# A minibinder for a DUF5659 domain-containing protein

The target is a DUF5659 domain-containing protein from Hymenobacter sp. PAMC 26628.

Target sequence: MGFTQSATALEAATIFSSFNINNILVQYTDDDSVMFEFLQAGTYFLLEVFGDGDIAYLRRQGREEPVAYDIRREDLYTTIESMYAAIVGSNVQQ

Starting binder sequence: MSEDREFRVKYPVLKKRVERVIKAFDEFGDEFSPYARRLFERLLSLIEELEGTSDPEVRRYLLRRARRILLILKVEIREERRRR

The predicted pose of the binder on its target:
């Protein structure tokens, strides 16, 4: 069986590309999900788009307990934008 | 009908992920934090509830809750393996 990439995963990849985030690791799972991971200023970010198009988001600051939420498809751009805003704000202050 | 098809697609994927977490806890269970162990116990309880209901709305809710816990546990398991 081959993988089928969802339209939502392609949309997420396109949005990440538009923000010029250079340290994103993209991983494909054996159950048709796509994970977008990166670490910035001690905060770990993970966005997972499942094969059915559902989206989950996890954030872990330092050694704190991770926080995870479901993301509606219409909130995908805003969610990725907020991740980018955190990165840009951190980089500008340096 | 579409809800029943949705469950048939999502549940096998969820079960496979749960089985991987069970395996990790069998291998490293005493070394996981109390937080991760409580989440694991909550996950198993959610799966039992899921298997005991036929209501499509309850199934959808439980699947989403289980997915969030699985995502957290994926990160905890990766961290535990990294410490080794």
């Amino acid at each position: 069986m081959g993988f089928t990439q969802s339209a939502t995963a392609l949309e997420a990849a396109t949005i990440f590309s538009s923000f010029n985030i250079n340290n994103i690791l993209v991983q494909y799972t054996d159950d048709d999900s796509v994970m977008f991971e990166f670490l910035q200023a001690g905060t770990y970010f993970l966005l997972e788009v499942f094969g059915d198009g559902d989206i989950a988001y996890l954030r872990r600051q330092g050694r704190e307990e991770p926080v995870a939420y479901d993301i509606r498809r219409e909130d995908l751009y805003t969610t990725i934008e907020s991740m980018y805003a955190a990165i840009v704000g951190s980089n500008v202050q340096q | 009908m579409s809800e029943d098809r949705e469950f048939r697609v999502k549940y096998p994927v969820l079960k496979k992920r749960v089985e991987r977490v069970i395996k990790a806890f069998d291998e490293f269970g005493d070394e996981f934090s109390p937080y991760a162990r409580r989440l694991f116990e909550r996950l198993l309880s959610l799966i039992e509830e899921l298997e005991g209901t036929s209501d499509p709305e309850v199934r959808r809710y439980l699947l989403r809750r289980a997915r969030r816990i699985l995502l957290i546990l994926k990160v905890e398991i990766r961290e535990e393996r990294r410490r080794r």

All structures and binding outcomes described here are computed predictions, and none has been measured.

## The binder's arginines and the target's P66 loop

The starting design is the first baseline for comparison. Its first mutant carries Y35H, R64I and R67G. Binder Y35 rests on target E65 and hydrogen-bonds to the backbone of target P66, while R64 grazes target D54 and D70. Binder R67 lies against target F50 and forms salt bridges with target D52 and D54.

The result is a large predicted loss, with no reliable bound arrangement. Glycine removes the arginine's interactions and may weaken the third helix, but the three effects cannot be separated.

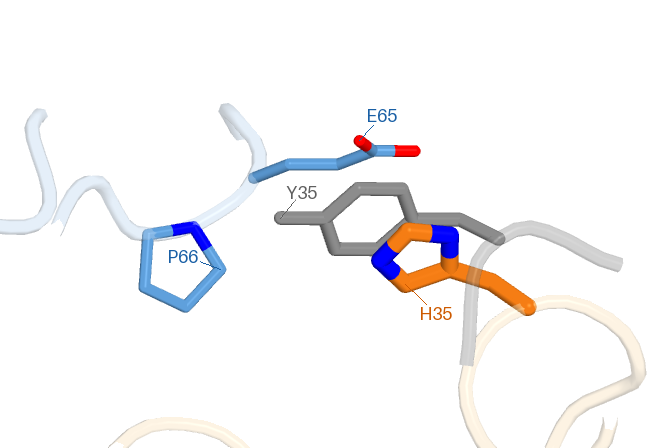
Y35H beside target E65 and P66, with the old side chain gray, the new one orange and target residues blue. These views use one predicted model apiece and draw its polar contacts as dashes; a bond that most other predictions lack is treated as absent in the text.

The next mutant makes R17K and R67K. Binder R17, on the first helix, pairs with target D31 and E48, hydrogen-bonds to target S33 and, like R67, touches target F50. Predicted binding is reduced. Both lysines retain the arginines' partners, so the contacts do not explain the loss, although arginine's broad guanidinium group may engage clustered carboxylates better.

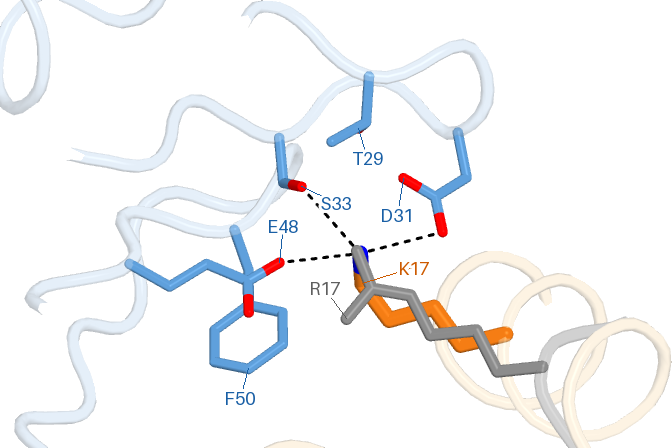
R17K among target D31, S33, E48 and F50.

Y35F and I72M alter the binder's second and third helices, where Y35 meets target E65 and P66, and I72 meets target P66 and A68. Predicted affinity rises, and this mutant becomes the baseline.

F35 gives up the hydrogen bond but lies against both target E65 and P66, and M72 keeps the isoleucine's partners. Elsewhere, binder R78 gains a hydrogen bond to target Y44, while K74 loses its salt bridge to target E48. A plain aromatic ring and a flexible methionine may fit better around the proline, though neither can be credited alone.

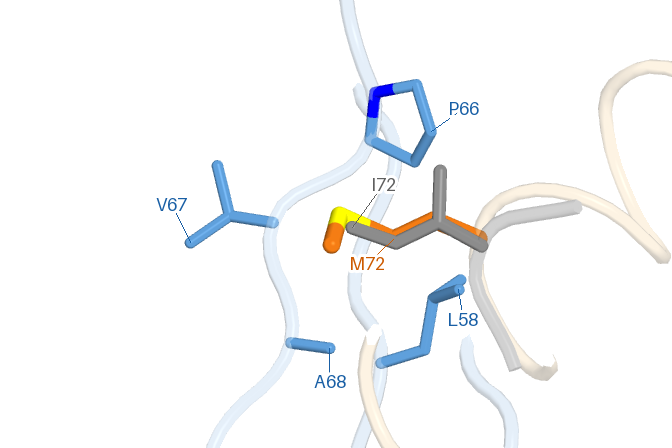
I72M near target L58, P66, V67 and A68.

## The target's strands and their acidic border

R68Y, V75Y and E76A all lie on the third helix. Binder R68 runs along target A68, Y69 and D70, pairing with the aspartate. V75 sits against target Y44, L58 and R60, and E76 skims target P66. Predicted binding is greatly reduced, and the complex has no dependable geometry. Tyrosine cannot replace the charge at binder position 68 and may be too bulky at 75.

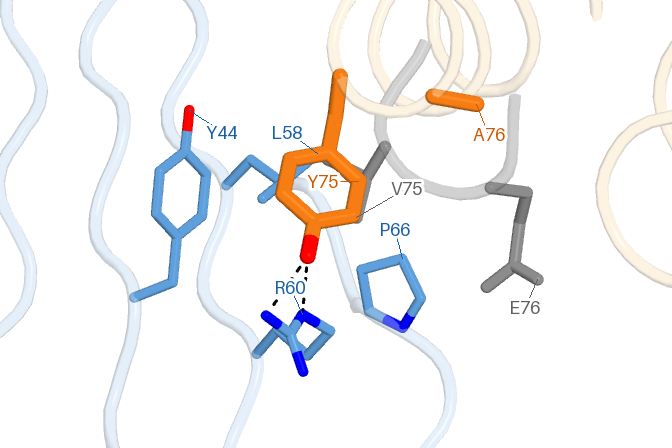
V75Y and E76A with target Y44, L58, R60 and P66.

Another mutant combines R17K, R38H and R67E. Binder R38 has no lasting partner, whereas R17 pairs with target D31 and E48, and R67 with target D52 and D54. This is a far poorer predicted binder, whose placement is uncertain. A likely contributor is repulsion between the new glutamate and the target's aspartates.

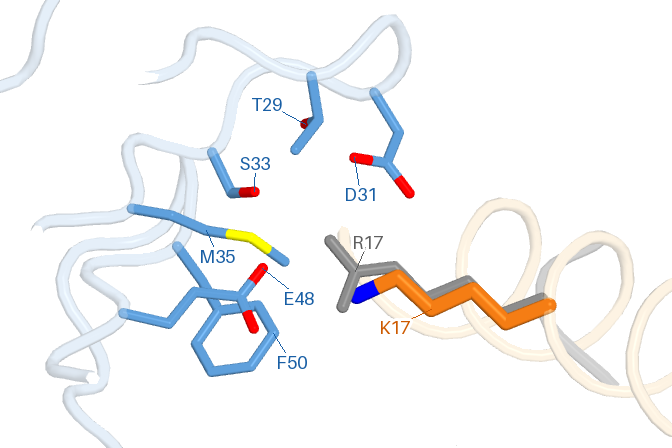
R17K, laid onto the earlier design's pose, near target D31, S33, E48 and F50.

R38E and R67E reverse the charges of the uncontacted R38 and of R67, the partner of target F50, D52 and D54. Predicted affinity falls steeply, and no convincing complex emerges. Binder R17 is intact here, which strengthens the suspicion against R67E, although R38E also adds negative charge to a binder facing an acidic surface.

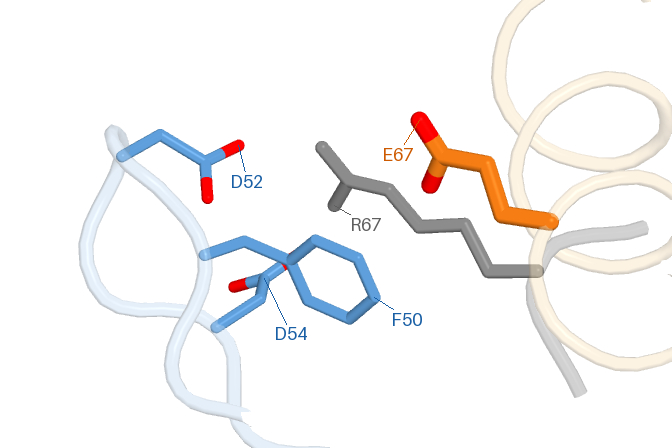
R67E beside target F50, D52 and D54.

R20K and V75I modify the binder's salt bridge to target D30 and its contact with target Y44, L58 and R60. The outcome is a predicted loss. K20 keeps the bridge, but I75 no longer touches target R60, and the baseline's link between binder R64 and target D54 disappears. The extra methyl group may shift the helix, though lysine could also contribute.

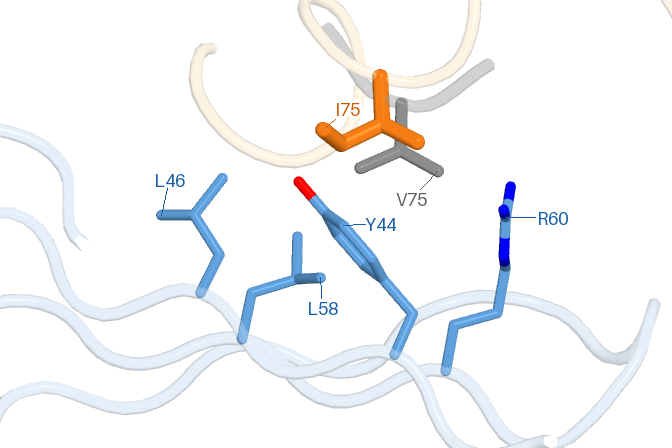
V75I among target Y44, L46, L58 and R60.

R17N and R20N replace first-helix arginines that together pair with target D30, D31 and E48. Predicted binding is much reduced, leaving no trustworthy placement. Asparagine is neutral, so it cannot form salt bridges, and it is probably too short to offer hydrogen bonds in their place.

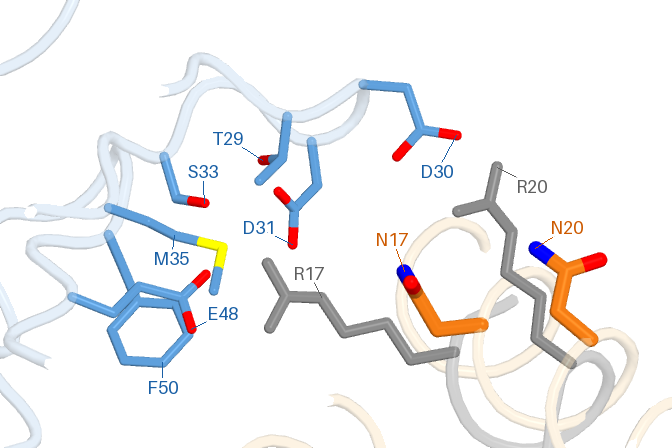
R17N and R20N facing target D30, D31, S33 and E48.

R67I, E76F and E79V exchange charged side chains for nonpolar ones. Binder R67 engages target F50, D52 and D54, E76 brushes target P66, and E79 pairs with target R60. A large predicted loss follows.

I67 still touches target F50 and F76 settles against target P66, but V79 scarcely reaches target R60. The nonpolar contacts apparently fail to repay the salt bridges surrendered at binder positions 67 and 79.

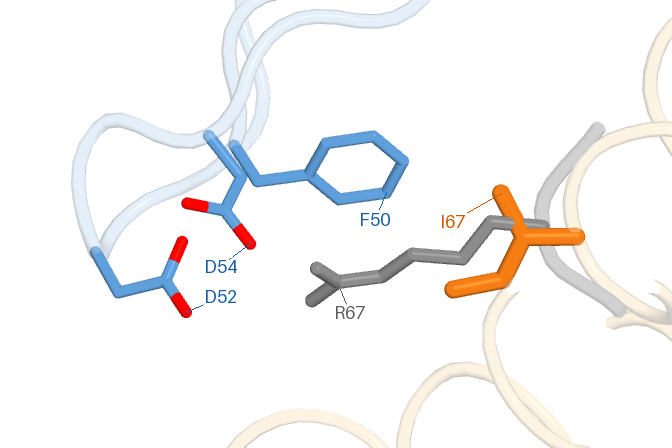
R67I with target F50, D52 and D54.

In the K10R, R17Y and K74A mutant, the substitutions affect K10's salt bridge to target D52, R17's network with target D31, S33 and E48, and K74's contact with target M35. Predicted affinity falls sharply, and the binding mode is unresolved. K10R preserves charge, so a more plausible culprit is the neutral, rigid tyrosine among the target's carboxylates.

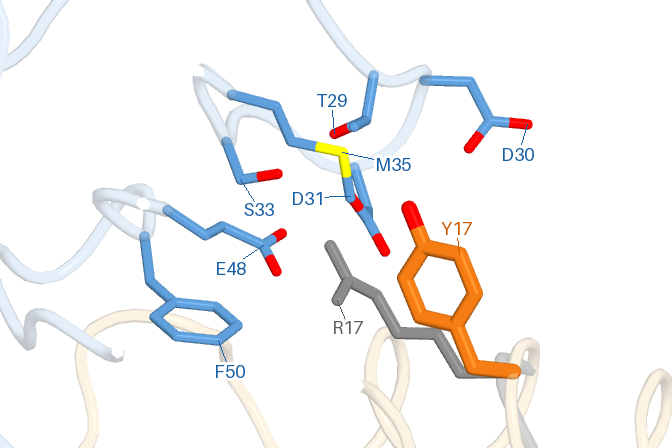
R17Y, laid onto the earlier design's pose, near target D31, S33, M35 and E48.

R67Y, L71V and E79L span the third helix. Binder L71 rests on a nonpolar patch of target L46, A56 and L58, flanked by R67's bridges to target D52 and D54 and E79's bridge to target R60. The mutant is a much poorer predicted binder, with no well-defined position on the target. Valine may underfill the patch just as the salt bridges on either side are removed.

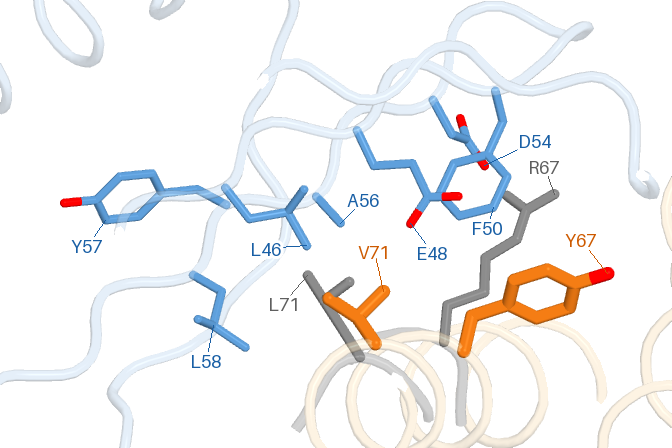
L71V and R67Y over target L46, F50, D54, A56 and L58.

## The margins of the interface

R38K, R64H and K74I come next. In the baseline, binder R38 has no steady partner, R64 pairs with target D54 and leans on target D70, and K74 touches target M35. Predicted binding is reduced.

H64 hydrogen-bonds to target D70 but lacks the salt bridge, and neither K38 nor I74 holds a contact. Binder L71 also parts from target A56. The shorter, mostly neutral histidine is a reasonable suspect, although it is not tested alone.

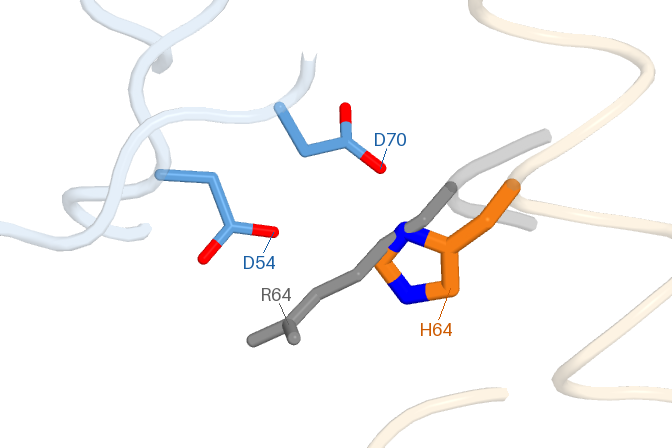
R64H near target D54 and D70.

R65E, A66G and E76L change third-helix residues with little hold on the target: R65 and A66 make no persistent contact, and E76 only grazes target P66. The result is a predicted gain, and all three substitutions enter the baseline.

L76 now rests against target P66, and binder M72 extends its contacts to target L58 and V67, while V75 and E79 lose their packing against target R60. Leucine probably suits the proline's nonpolar ring better than glutamate does, though the other substitutions may act indirectly. The earlier F76 also reaches this proline, but in a mutant stripped of salt bridges.

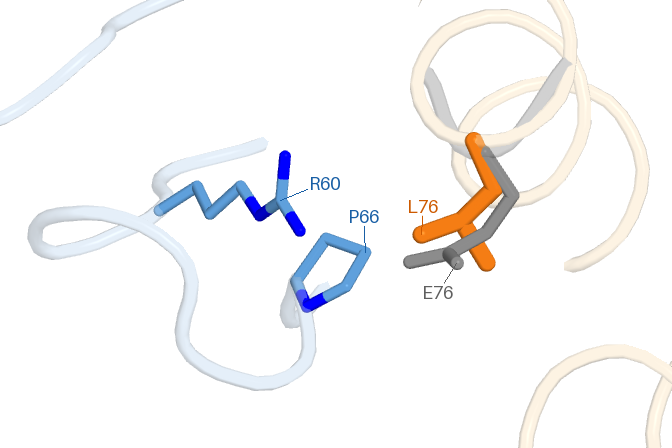
E76L beside target R60 and P66.

P12S, V13I and K74N are then made together. Binder P12 has no regular target contact, V13 touches target D31, and K74 touches target M35. Predicted binding is improved, making this mutant the baseline.

I13 stays against target D31, while S12 and N74 have no lasting partners, so the contact with target M35 appears dispensable. No new contact explains the gain. Removing proline may regularize the first helix, and isoleucine generally suits a helix better than valine.

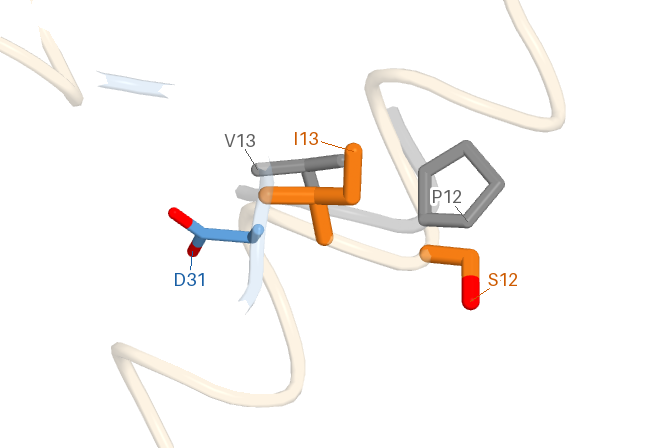
V13I and P12S with target D31.

## The central patch and its charged neighbors

L71I, L76V and R78T introduce side chains that branch next to the backbone. Binder L71 covers target L46, E48, A56 and L58, and L76 meets target P66. R78 pairs with target E37 and hydrogen-bonds to target Y44. Predicted affinity falls a long way.

I71 retains only target L58, and T78 loses hold of the target. V76 still meets target P66, and binder R38 gains a salt bridge to target E65. The likely costs are poorer coverage of the central patch and the loss of R78's long polar reach.

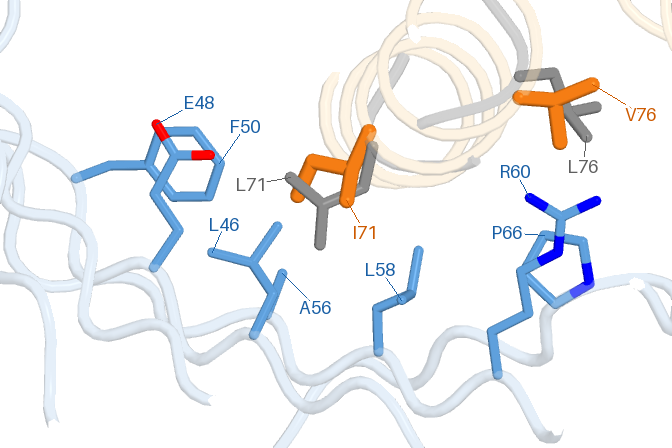
L71I and L76V with target L46, E48, A56, L58 and P66.

I13K, R17Q and E79K alter both ends of the interface. Binder I13 touches target D31, R17 engages target D31, S33 and E48, and E79 now pairs with target R60 and R63. The predicted loss is large, and the binder cannot be placed with confidence. Glutamine lacks the charge for R17's salt bridges, and K79 would probably repel the target's arginines.

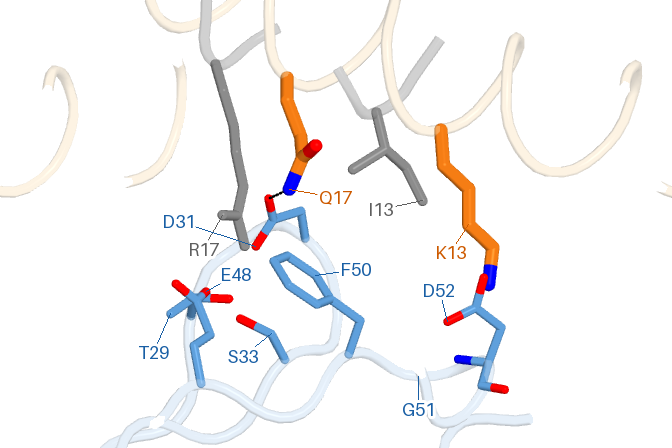
R17Q and I13K near target D31, S33, E48 and D52.

R68K and L71Y replace the binder arginine lying along target A68, Y69 and D70, and the leucine on the central patch. This mutant is a far poorer predicted binder.

Y71 keeps the leucine's partners, adds target F50 and hydrogen-bonds to target E48. However, K68 retains only target A68, binder R67 loses its bridge to target D52, and M72 leaves target L58 and V67. The larger ring may make its contacts at its neighbors' expense, while lysine's failure to pair with target D70 may add to the cost.

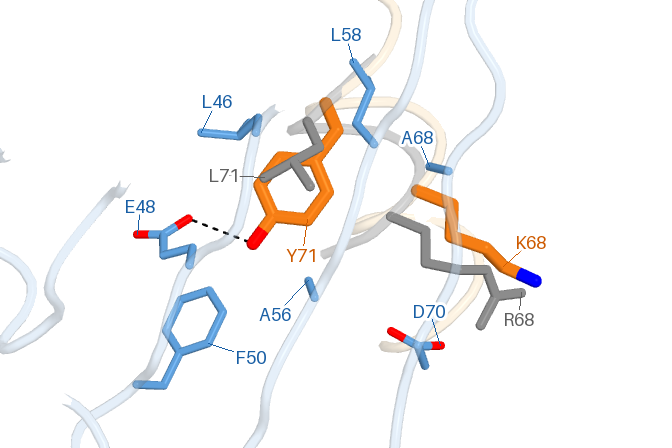
L71Y and R68K with target L46, E48, F50, L58, A68 and D70.

## The whole interface

The best design overall carries P12S, V13I, Y35F, R65E, A66G, I72M, K74N and E76L. It is a far better predicted binder than the starting design, and its interface is modelled with confidence.

Final binder sequence: MSEDREFRVKYSILKKRVERVIKAFDEFGDEFSPFARRLFERLLSLIEELEGTSDPEVRRYLLREGRRILLMLNVLIREERRRR

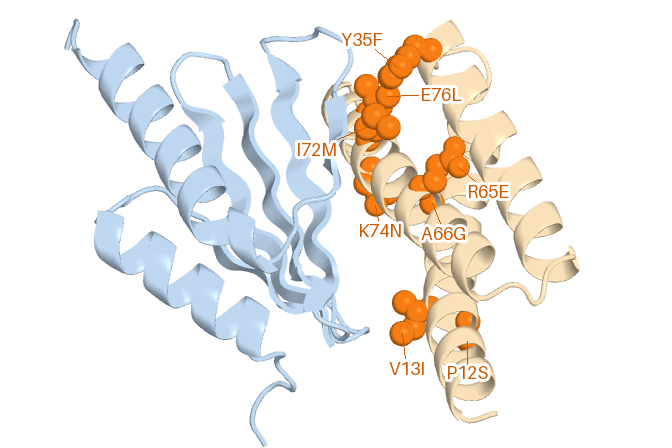
The final complex, with the target pale blue, the binder pale orange and side chains that differ from the start as orange spheres.

The predictions favor a closely fitted nonpolar center bordered by complementary charges, although every mutant combines substitutions and so each single preference is an inference. In the center, binder L71 covers target L46, A56 and L58, and V75 meets target Y44 and L58. Binder F35, M72 and L76 supply nonpolar surface around target P66.

At the acidic border, the predictions favor long, positive side chains. Binder R17 serves target D31 and E48, and R67 serves target D52 and D54. Binder K10, R20, R64, R68 and R78 pair with target D52, D30, D54, D70 and E37, respectively. Opposite target R60 and R63, the preference reverses to an acid, binder E79.

The changes to avoid, as modelled, are neutralizing or reversing these charges, trading the interface arginines for lysine, and altering the size or branching of binder L71 and V75. The predicted gains come with nonpolar fit around the target's proline and with changes at the margins, while the central residues and the arginine salt bridges stay in place.